# Mutating a minibinder against a phosphate-binding protein

The target is the phosphate ABC transporter substrate-binding protein from Alteromonadaceae.

Target sequence: MFLIALVGVGVSVQAQESTPSNPDSLVVVVSTKNAIDTLDKKQLIDIFMGRFKSFPNGDFVTPIDYFAGSPQRKEFYELLVGKSERKINAYWSRLLFSGRATPPEKASSVPDIIQMMREDVNVLAYINASKVTKEMKIVYRFE

Starting minibinder: EDELLDEDEFIEVIKEIAKELIEKYGDRFSDIVLENPNYLKKLKALFEYIKDVLGGKDKVPKKQLEKYMYKVEFDDDDD

Predicted complex (target, then binder):
Amino acid sequence: MFLIALVGVGVSVQAQESTPSNPDSLVVVVSTKNAIDTLDKKQLIDIFMGRFKSFPNGDFVTPIDYFAGSPQRKEFYELLVGKSERKINAYWSRLLFSGRATPPEKASSVPDIIQMMREDVNVLAYINASKVTKEMKIVYRFE
Amino acid sequence: EDELLDEDEFIEVIKEIAKELIEKYGDRFSDIVLENPNYLKKLKALFEYIKDVLGGKDKVPKKQLEKYMYKVEFDDDDD
Repeated sequence: MFLIALVGVGVSVQAQESTPSNPDSLVVVVSTKNAIDTLDKKQLIDIFMGRFKSFPNGDFVTPIDYFAGSPQRKEFYELLVGKSERKINAYWSRLLFSGRATPPEKASSVPDIIQMMREDVNVLAYINASKVTKEMKIVYRFE
Repeated sequence: EDELLDEDEFIEVIKEIAKELIEKYGDRFSDIVLENPNYLKKLKALFEYIKDVLGGKDKVPKKQLEKYMYKVEFDDDDD
């Protein structure tokens, strides 16, 4: 009774607490021109943490990260591996120092990701669901 | 007060840290080959990565880099 009564009197819609209902939850995307339609969480972990350099079909993958301090980056790694951004920074710093791996490429914004996808069909990125464009498709949704 | 390192200076500082760690802890760091051209590529990528982690500046503060690199190699992340 309380929440619904507010809709008709010029007060903003009252949100229900629910992760599945959040229209701005993070999703993982590729170009619509990419042959991959879905990835599971283990495949995403293997790619974003540098264990695999290829999609399941064998094509090289270009994983994209945001710059340090971005809200999307902090949320993504909490959801993906349950790690703080500080632990992710340390992980990649160690791997670079030892020469064992190279971290994902960095993007500054969703328009930057869109441009990268136009230039490389094998870009794998994460964005808020409300920012998905017609040129991309969702391969994973965080639950 | 902290000396600001450009890329070439950063690479030299990292190489000195790597030499020290190889000497002191060889088994843990034995696969670092300082003369490998692919390692140089990784150190250039590390420079860009550390600039991002430490605040997105053009140069890297030397004392802050040294403290950070030893922390990431030897400290547990105890948040």

Every structure and binding outcome here comes from computation, and none has been measured.

## 1. Mutant A18L

Binder A18, in helix 1, rests against target F97. Is A18L a favourable change to the incumbent, the best design so far and here the starting sequence?

No, it is predicted to be very unfavourable. L18 makes no stable target contact, and binder I17 and I32 also lose F97, despite gains elsewhere. Leucine probably crowds the pocket around that ring. Like any mutant that fails to beat the incumbent, it is dropped.

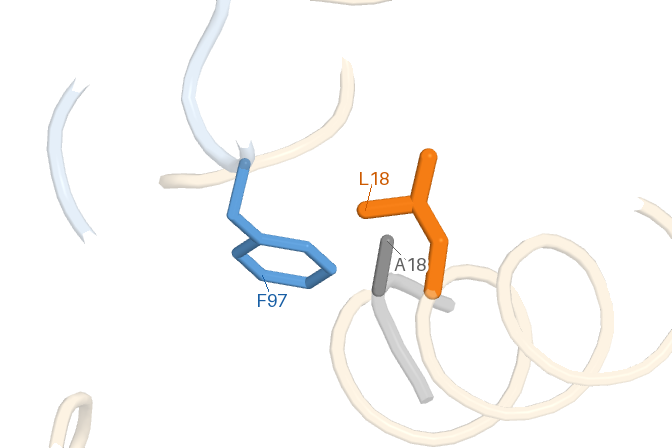
A18L beside target F97, with the old side chain gray, the new one orange and target residues blue. In every panel, a dashed line is a polar contact in that particular model; only those that persist from model to model count as bonds in the text.

## 2. Mutant L21M, D52Q

Binder L21 in helix 1 touches target F97. Binder D52 in helix 2 lies against target F67 and A68, hydrogen-bonds to the A68 backbone and forms a salt bridge with K106. Would L21M with D52Q be preferred?

No, the incumbent is predicted to bind far better. M21 still meets F97, but Q52 keeps only the packing against A68. Losing the charge pair and hydrogen bond is a plausible cause, though methionine may contribute.

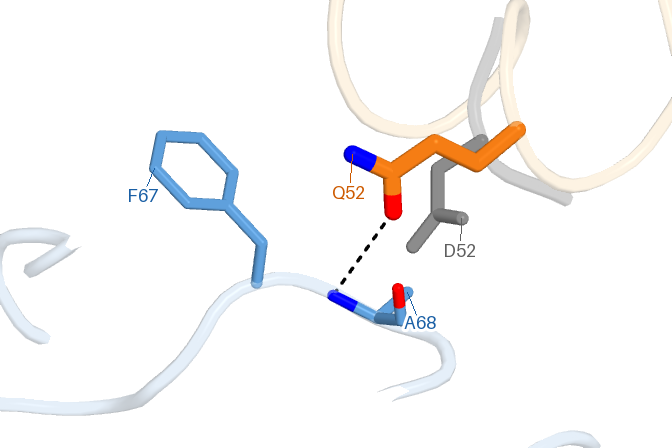
D52Q near target F67 and A68, with the old binder laid onto the new pose.

## 3. Mutant Y39E, K42M

In binder helix 2, Y39 contacts target F97 and G99 and hydrogen-bonds to the F97 backbone, while binder K42 touches target G99 and A101. Which way does binding move with Y39E and K42M?

Predicted binding falls steeply. M42 adds contacts with target L96 and T102, but E39 only grazes G99. Glutamate can replace neither tyrosine's ring nor its hydrogen-bond donor, which may explain the loss, although the mutations are not separated.

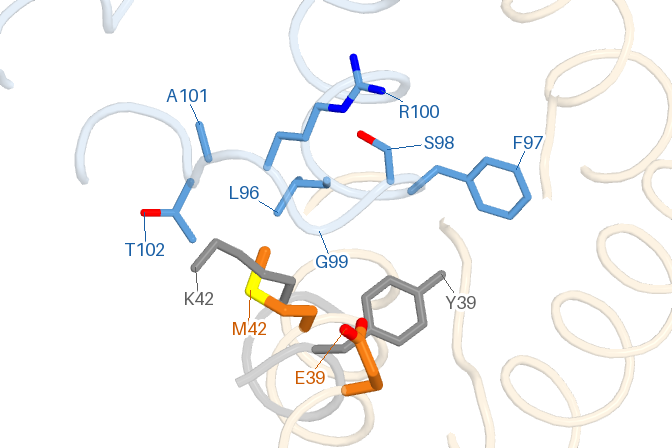
K42M and Y39E along target residues L96 to T102.

## 4. Mutant A18I

A18I puts a branched side chain where the binder's small alanine meets target F97. Does this mutant bind more tightly than the incumbent?

No, it is expected to bind much less tightly. No reliable arrangement of the complex emerges. As with leucine, the likely trouble is too much bulk in a tight space.

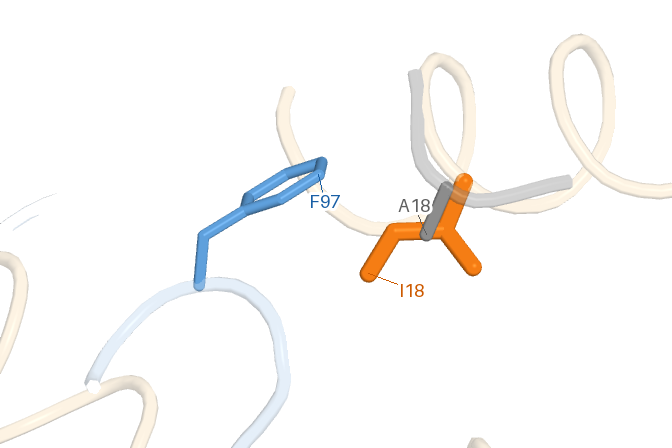
A18I next to target F97.

## 5. Mutant Y39N, I50K

Binder Y39 holds target F97 and G99, while binder I50, also in helix 2, just brushes target S93. Is Y39N with I50K favourable for binding?

No, the prediction is strongly unfavourable, and the binder's placement is uncertain. Asparagine may be too short to reach the F97 backbone, and lysine may bring charge into a hydrophobic part of the binder. Either could be responsible.

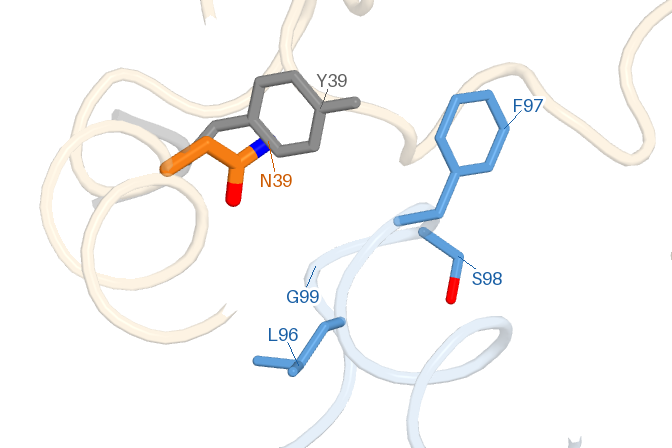
Y39N laid onto the earlier design's pose, near target L96, F97, S98 and G99.

## 6. Mutant K42R

Binder K42 lies against G99 and A101 in a target loop. Would K42R, which keeps the positive charge, be preferred over the incumbent?

No, modelled binding is far better for the incumbent. R42 touches target S98 and G99. Binder I17 and A18 lose target F97, and binder Y39 loses its hydrogen bond. Arginine's broader tip seems to disturb the fit around F97, and a new salt bridge from binder D78 to target K87 does not compensate.

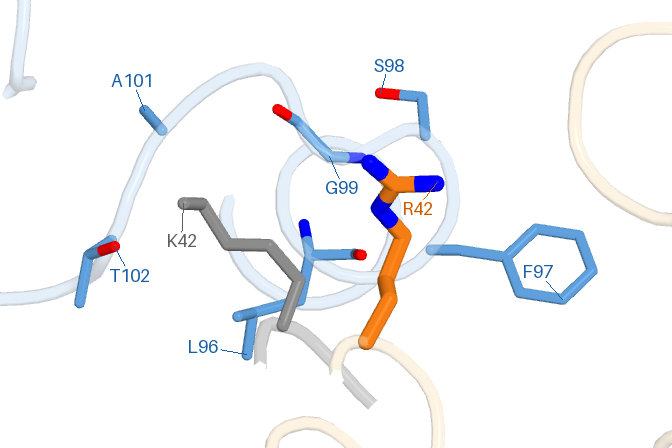
K42R with target F97, S98, G99 and A101.

## 7. Mutant A45V, L46N

In binder helix 2, A45 scarcely reaches target L96, whereas binder L46 sits against target L96 and F97. In which direction do A45V and L46N shift binding?

Sharply downward, by prediction, with no dependable docking. A polar asparagine probably suits those two hydrophobic target residues poorly, but valine's share is unknown.

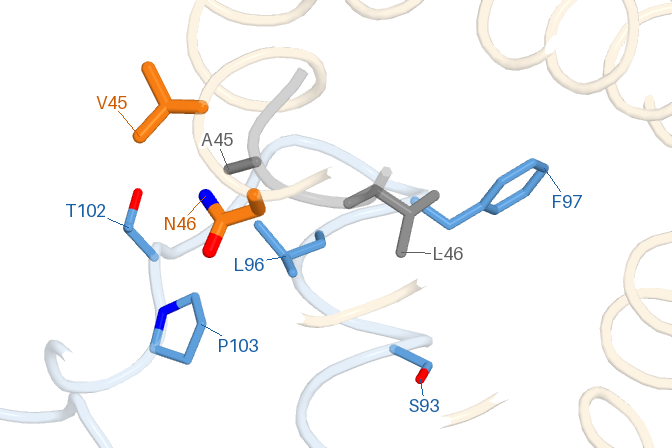
L46N and A45V laid onto the earlier design's pose, near target L96, F97, T102 and P103.

## 8. Mutant L21G, D52L

Binder L21 contacts target F97, and binder D52 bonds with target A68 and K106. Does L21G with D52L tighten binding?

No, computed binding is far weaker, and the complex has no trustworthy geometry. Glycine removes a packing side chain and can loosen a helix, while leucine cannot make aspartate's polar bonds. Both may hurt.

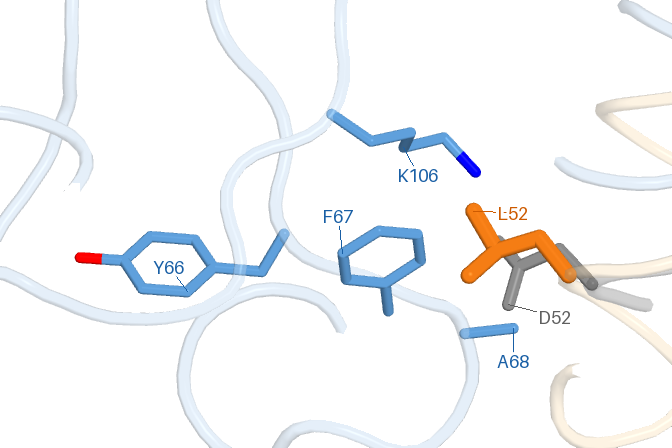
D52L laid onto the earlier design's pose, near target Y66, F67, A68 and K106.

## 9. Mutant I32Q, D79T

I32, in a binder loop, touches target F97 and S98. D79, at the binder's tail end, forms a salt bridge with target R86. Are I32Q and D79T favourable together?

No, they are predicted to be highly unfavourable. Q32 has no lasting target contact and T79 only skims target Y91, although binder D76 gains a salt bridge with target R94. Lost hydrophobic cover for F97 is a possible cause, but the tail mutation cannot be excluded.

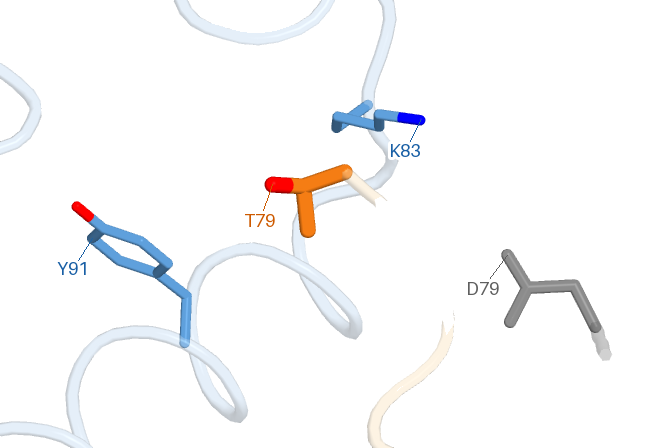
D79T near target K83 and Y91, with the old binder laid onto the new pose.

## 10. Mutant Y39L, D79W

Binder Y39 hydrogen-bonds to the backbone of target F97, and binder D79 pairs with target R86. Would Y39L with D79W be preferred for engaging the target?

No, the incumbent is expected to bind much better. The mutant cannot be placed with confidence. Neither bond can be reproduced by the new side chains, and every Y39 replacement fares badly, which suggests that tyrosine matters, though it never changes alone.

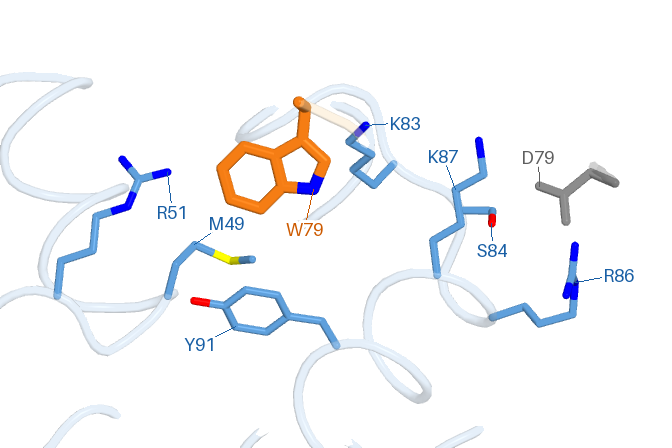
D79W laid onto the earlier design's pose, near target K83, R86, K87 and Y91.

## 11. Mutant L21A

L21A shortens the binder leucine that reaches from helix 1 to target F97. What is the direction of any change in binding?

Downward: predicted binding plainly deteriorates. A21 still touches F97, but binder V72 stops packing against target R94, and binder D79 loses its salt bridge. Alanine probably fills the space beside the ring less completely.

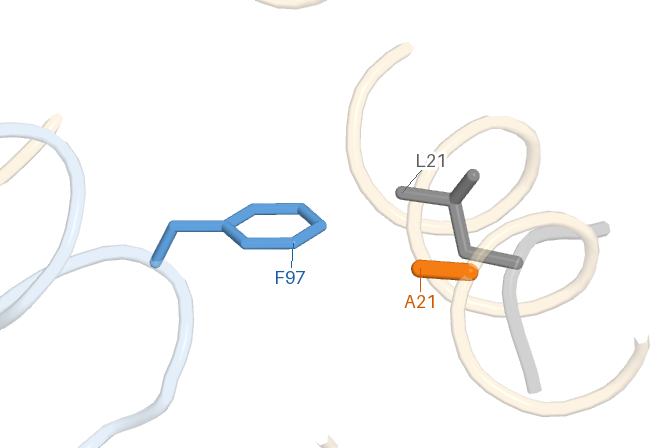
L21A beside target F97.

## 12. Mutant A45Y

Binder A45 makes only glancing contact with target L96. Does the much larger side chain of A45Y give tighter binding?

No, it is predicted to bind about as tightly, so the incumbent stays. Y45 lies against target T102. The position evidently has room for a ring, but this added contact brings no clear benefit.

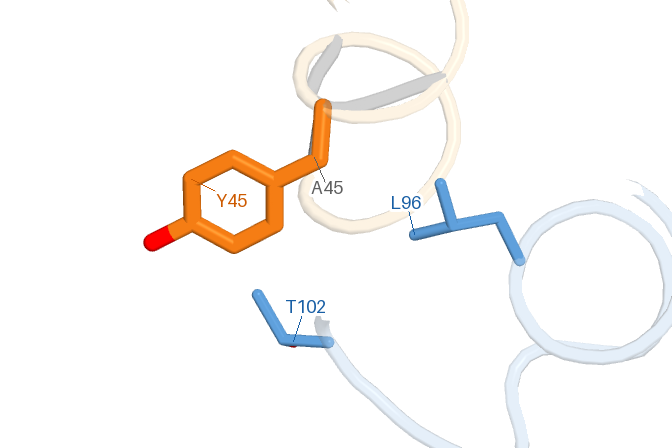
A45Y with target L96 and T102.

## 13. Mutant I14V

Binder I14, in helix 1, presses against target F97. Is I14V, which removes a single carbon, favourable?

No, it is computed to be very unfavourable, and the binding arrangement becomes uncertain. The pocket around F97 may need isoleucine's full reach, though there are no reliable contacts to explain so large an effect.

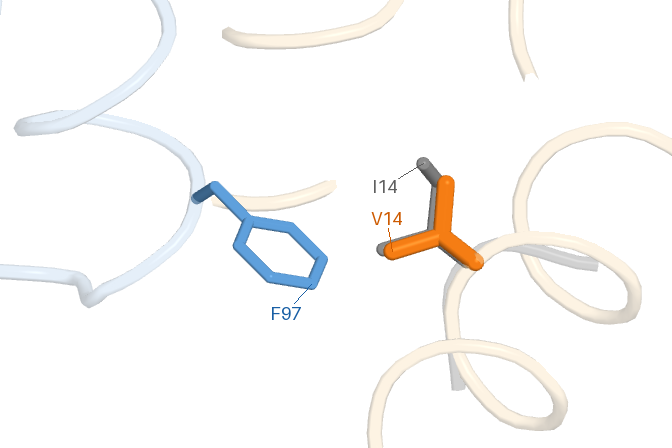
I14V next to target F97.

## 14. Mutant D52E

Binder D52 touches target F67 and bonds with both the A68 backbone and K106. Would D52E, with the same charge, be preferred?

No, the prediction strongly favours the incumbent and leaves the mutant's position unresolved. Charge alone appears insufficient: aspartate's shorter length probably lets it meet the backbone and the lysine at once.

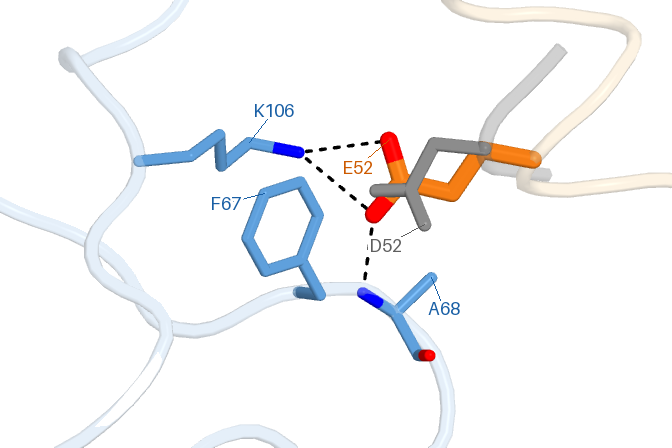
D52E with target F67, A68 and K106.

## 15. Mutant Y49F

Binder Y49, in helix 2, sits among target N89, W92, L96, P103 and K106 and hydrogen-bonds to target R73. Which way does binding move when Y49F removes its hydroxyl?

Upward: predicted binding improves, and this mutant becomes the incumbent. F49 keeps all the ring's packing partners without the R73 bond, and binder D79 loses its salt bridge. The hydroxyl may cost more to remove from water than its hydrogen bond repays in this largely hydrophobic site.

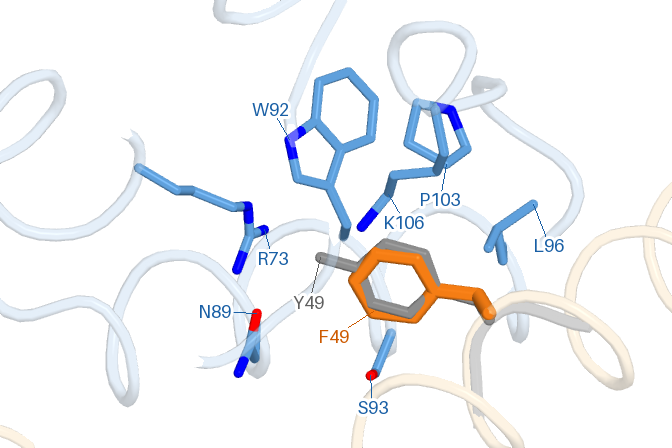
Y49F among target R73, N89, W92, L96, P103 and K106.

## 16. Mutant I17D, V53A

Binder I17 in helix 1 meets target F97, and binder V53 in helix 2 meets target N89. Does adding I17D and V53A to the Y49F incumbent tighten binding?

No, modelled binding is much looser, with no convincing placement. Aspartate puts charge beside a hydrophobic ring, and alanine offers N89 less surface. Either might account for the decline.

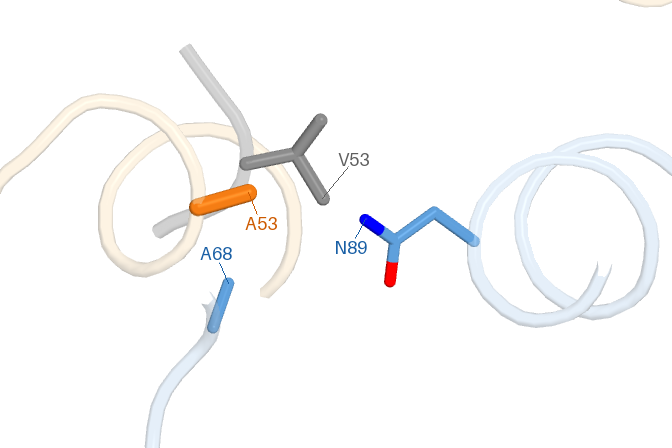
V53A laid onto the earlier design's pose, near target A68 and N89.

## 17. Mutant F49H, Y68L

Binder F49 contacts target N89, W92, L96, P103 and K106. Binder Y68, in helix 3, hydrogen-bonds to target S93 and the N89 backbone. Is F49H with Y68L favourable?

No, the pair is predicted to be strongly unfavourable. H49 takes over both hydrogen bonds but loses P103 and K106, while L68 has no persistent target contact. A smaller, polar ring and a missing tyrosine probably leave the interface less filled, though their effects cannot be separated.

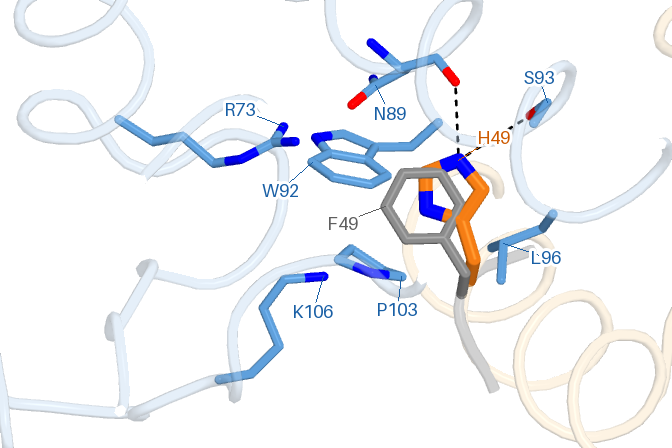
F49H among target N89, W92, S93, L96, P103 and K106.

## 18. Mutant A18R

Binder A18 offers target F97 just a methyl group. Would the long, charged side chain of A18R be preferred?

No, the incumbent is computed to bind far better. R18 still touches F97, so the contacts alone do not explain the loss. Taken with leucine and isoleucine, it suggests that this position needs to stay small.

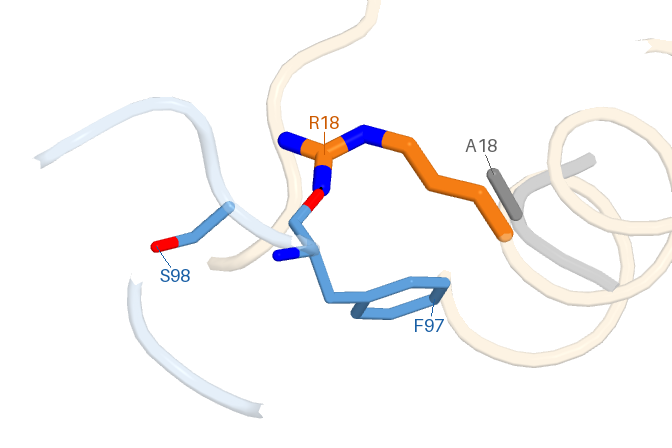
A18R beside target F97 and S98.

## 19. Mutant L40D, A45I

In binder helix 2, L40 has no regular target contact, and A45 only brushes target L96 and T102. In which direction do L40D and A45I move binding?

Upward: binding is predicted to improve, and both mutations join the incumbent. I45 fits against target L96, T102 and P103, while D40 stays off the interface. Isoleucine may fill a hollow that tyrosine, touching only T102, misses. Neither mutation is tested alone, so D40 may also contribute.

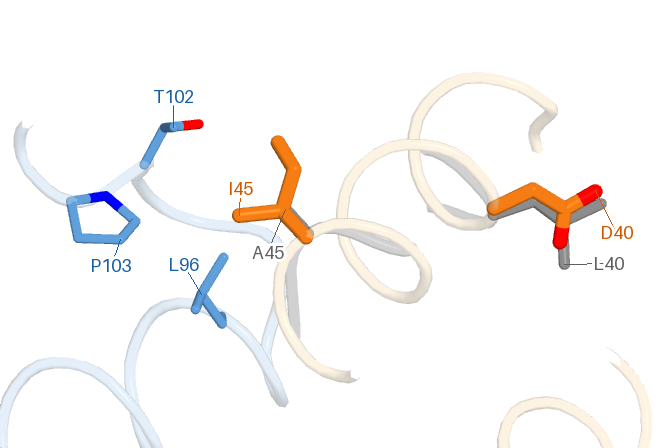
A45I and L40D with target L96, T102 and P103.

## What this target wants from a binder

The best design carries L40D, A45I and Y49F. It is predicted to bind far better than the start, with a confidently modelled interface.

Final sequence: EDELLDEDEFIEVIKEIAKELIEKYGDRFSDIVLENPNYDKKLKILFEFIKDVLGGKDKVPKKQLEKYMYKVEFDDDDD

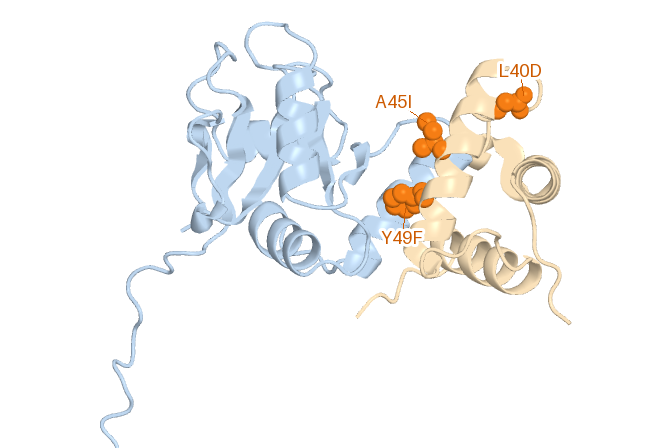
The final complex, with the target pale blue, the binder pale orange and side chains that differ from the start as orange spheres.

The predictions favour a close-fitting, mostly hydrophobic pocket around target F97, lined by binder I14, I17, A18, L21, F29, I32 and M69. Position 18 does best small, while 14 and 21 suffer when shortened. Around target W92, L96 and P103, they favour nonpolar binder side chains: phenylalanine at 49 and, on the evidence of paired mutations, isoleucine at 45 and leucine at 46.

Among polar contacts, the clearest preference is for aspartate at binder position 52, facing target A68 and K106. Binder Y39 and Y68, which hydrogen-bond to the target's F97 backbone and S93 respectively, also appear worth keeping. The bonds to target R73 and R86 look dispensable.

The predictions discourage crowding F97 or making its hydrophobic neighbours polar. They also warn against assuming that similar residues are interchangeable, since I14V, K42R and D52E each greatly weaken modelled binding.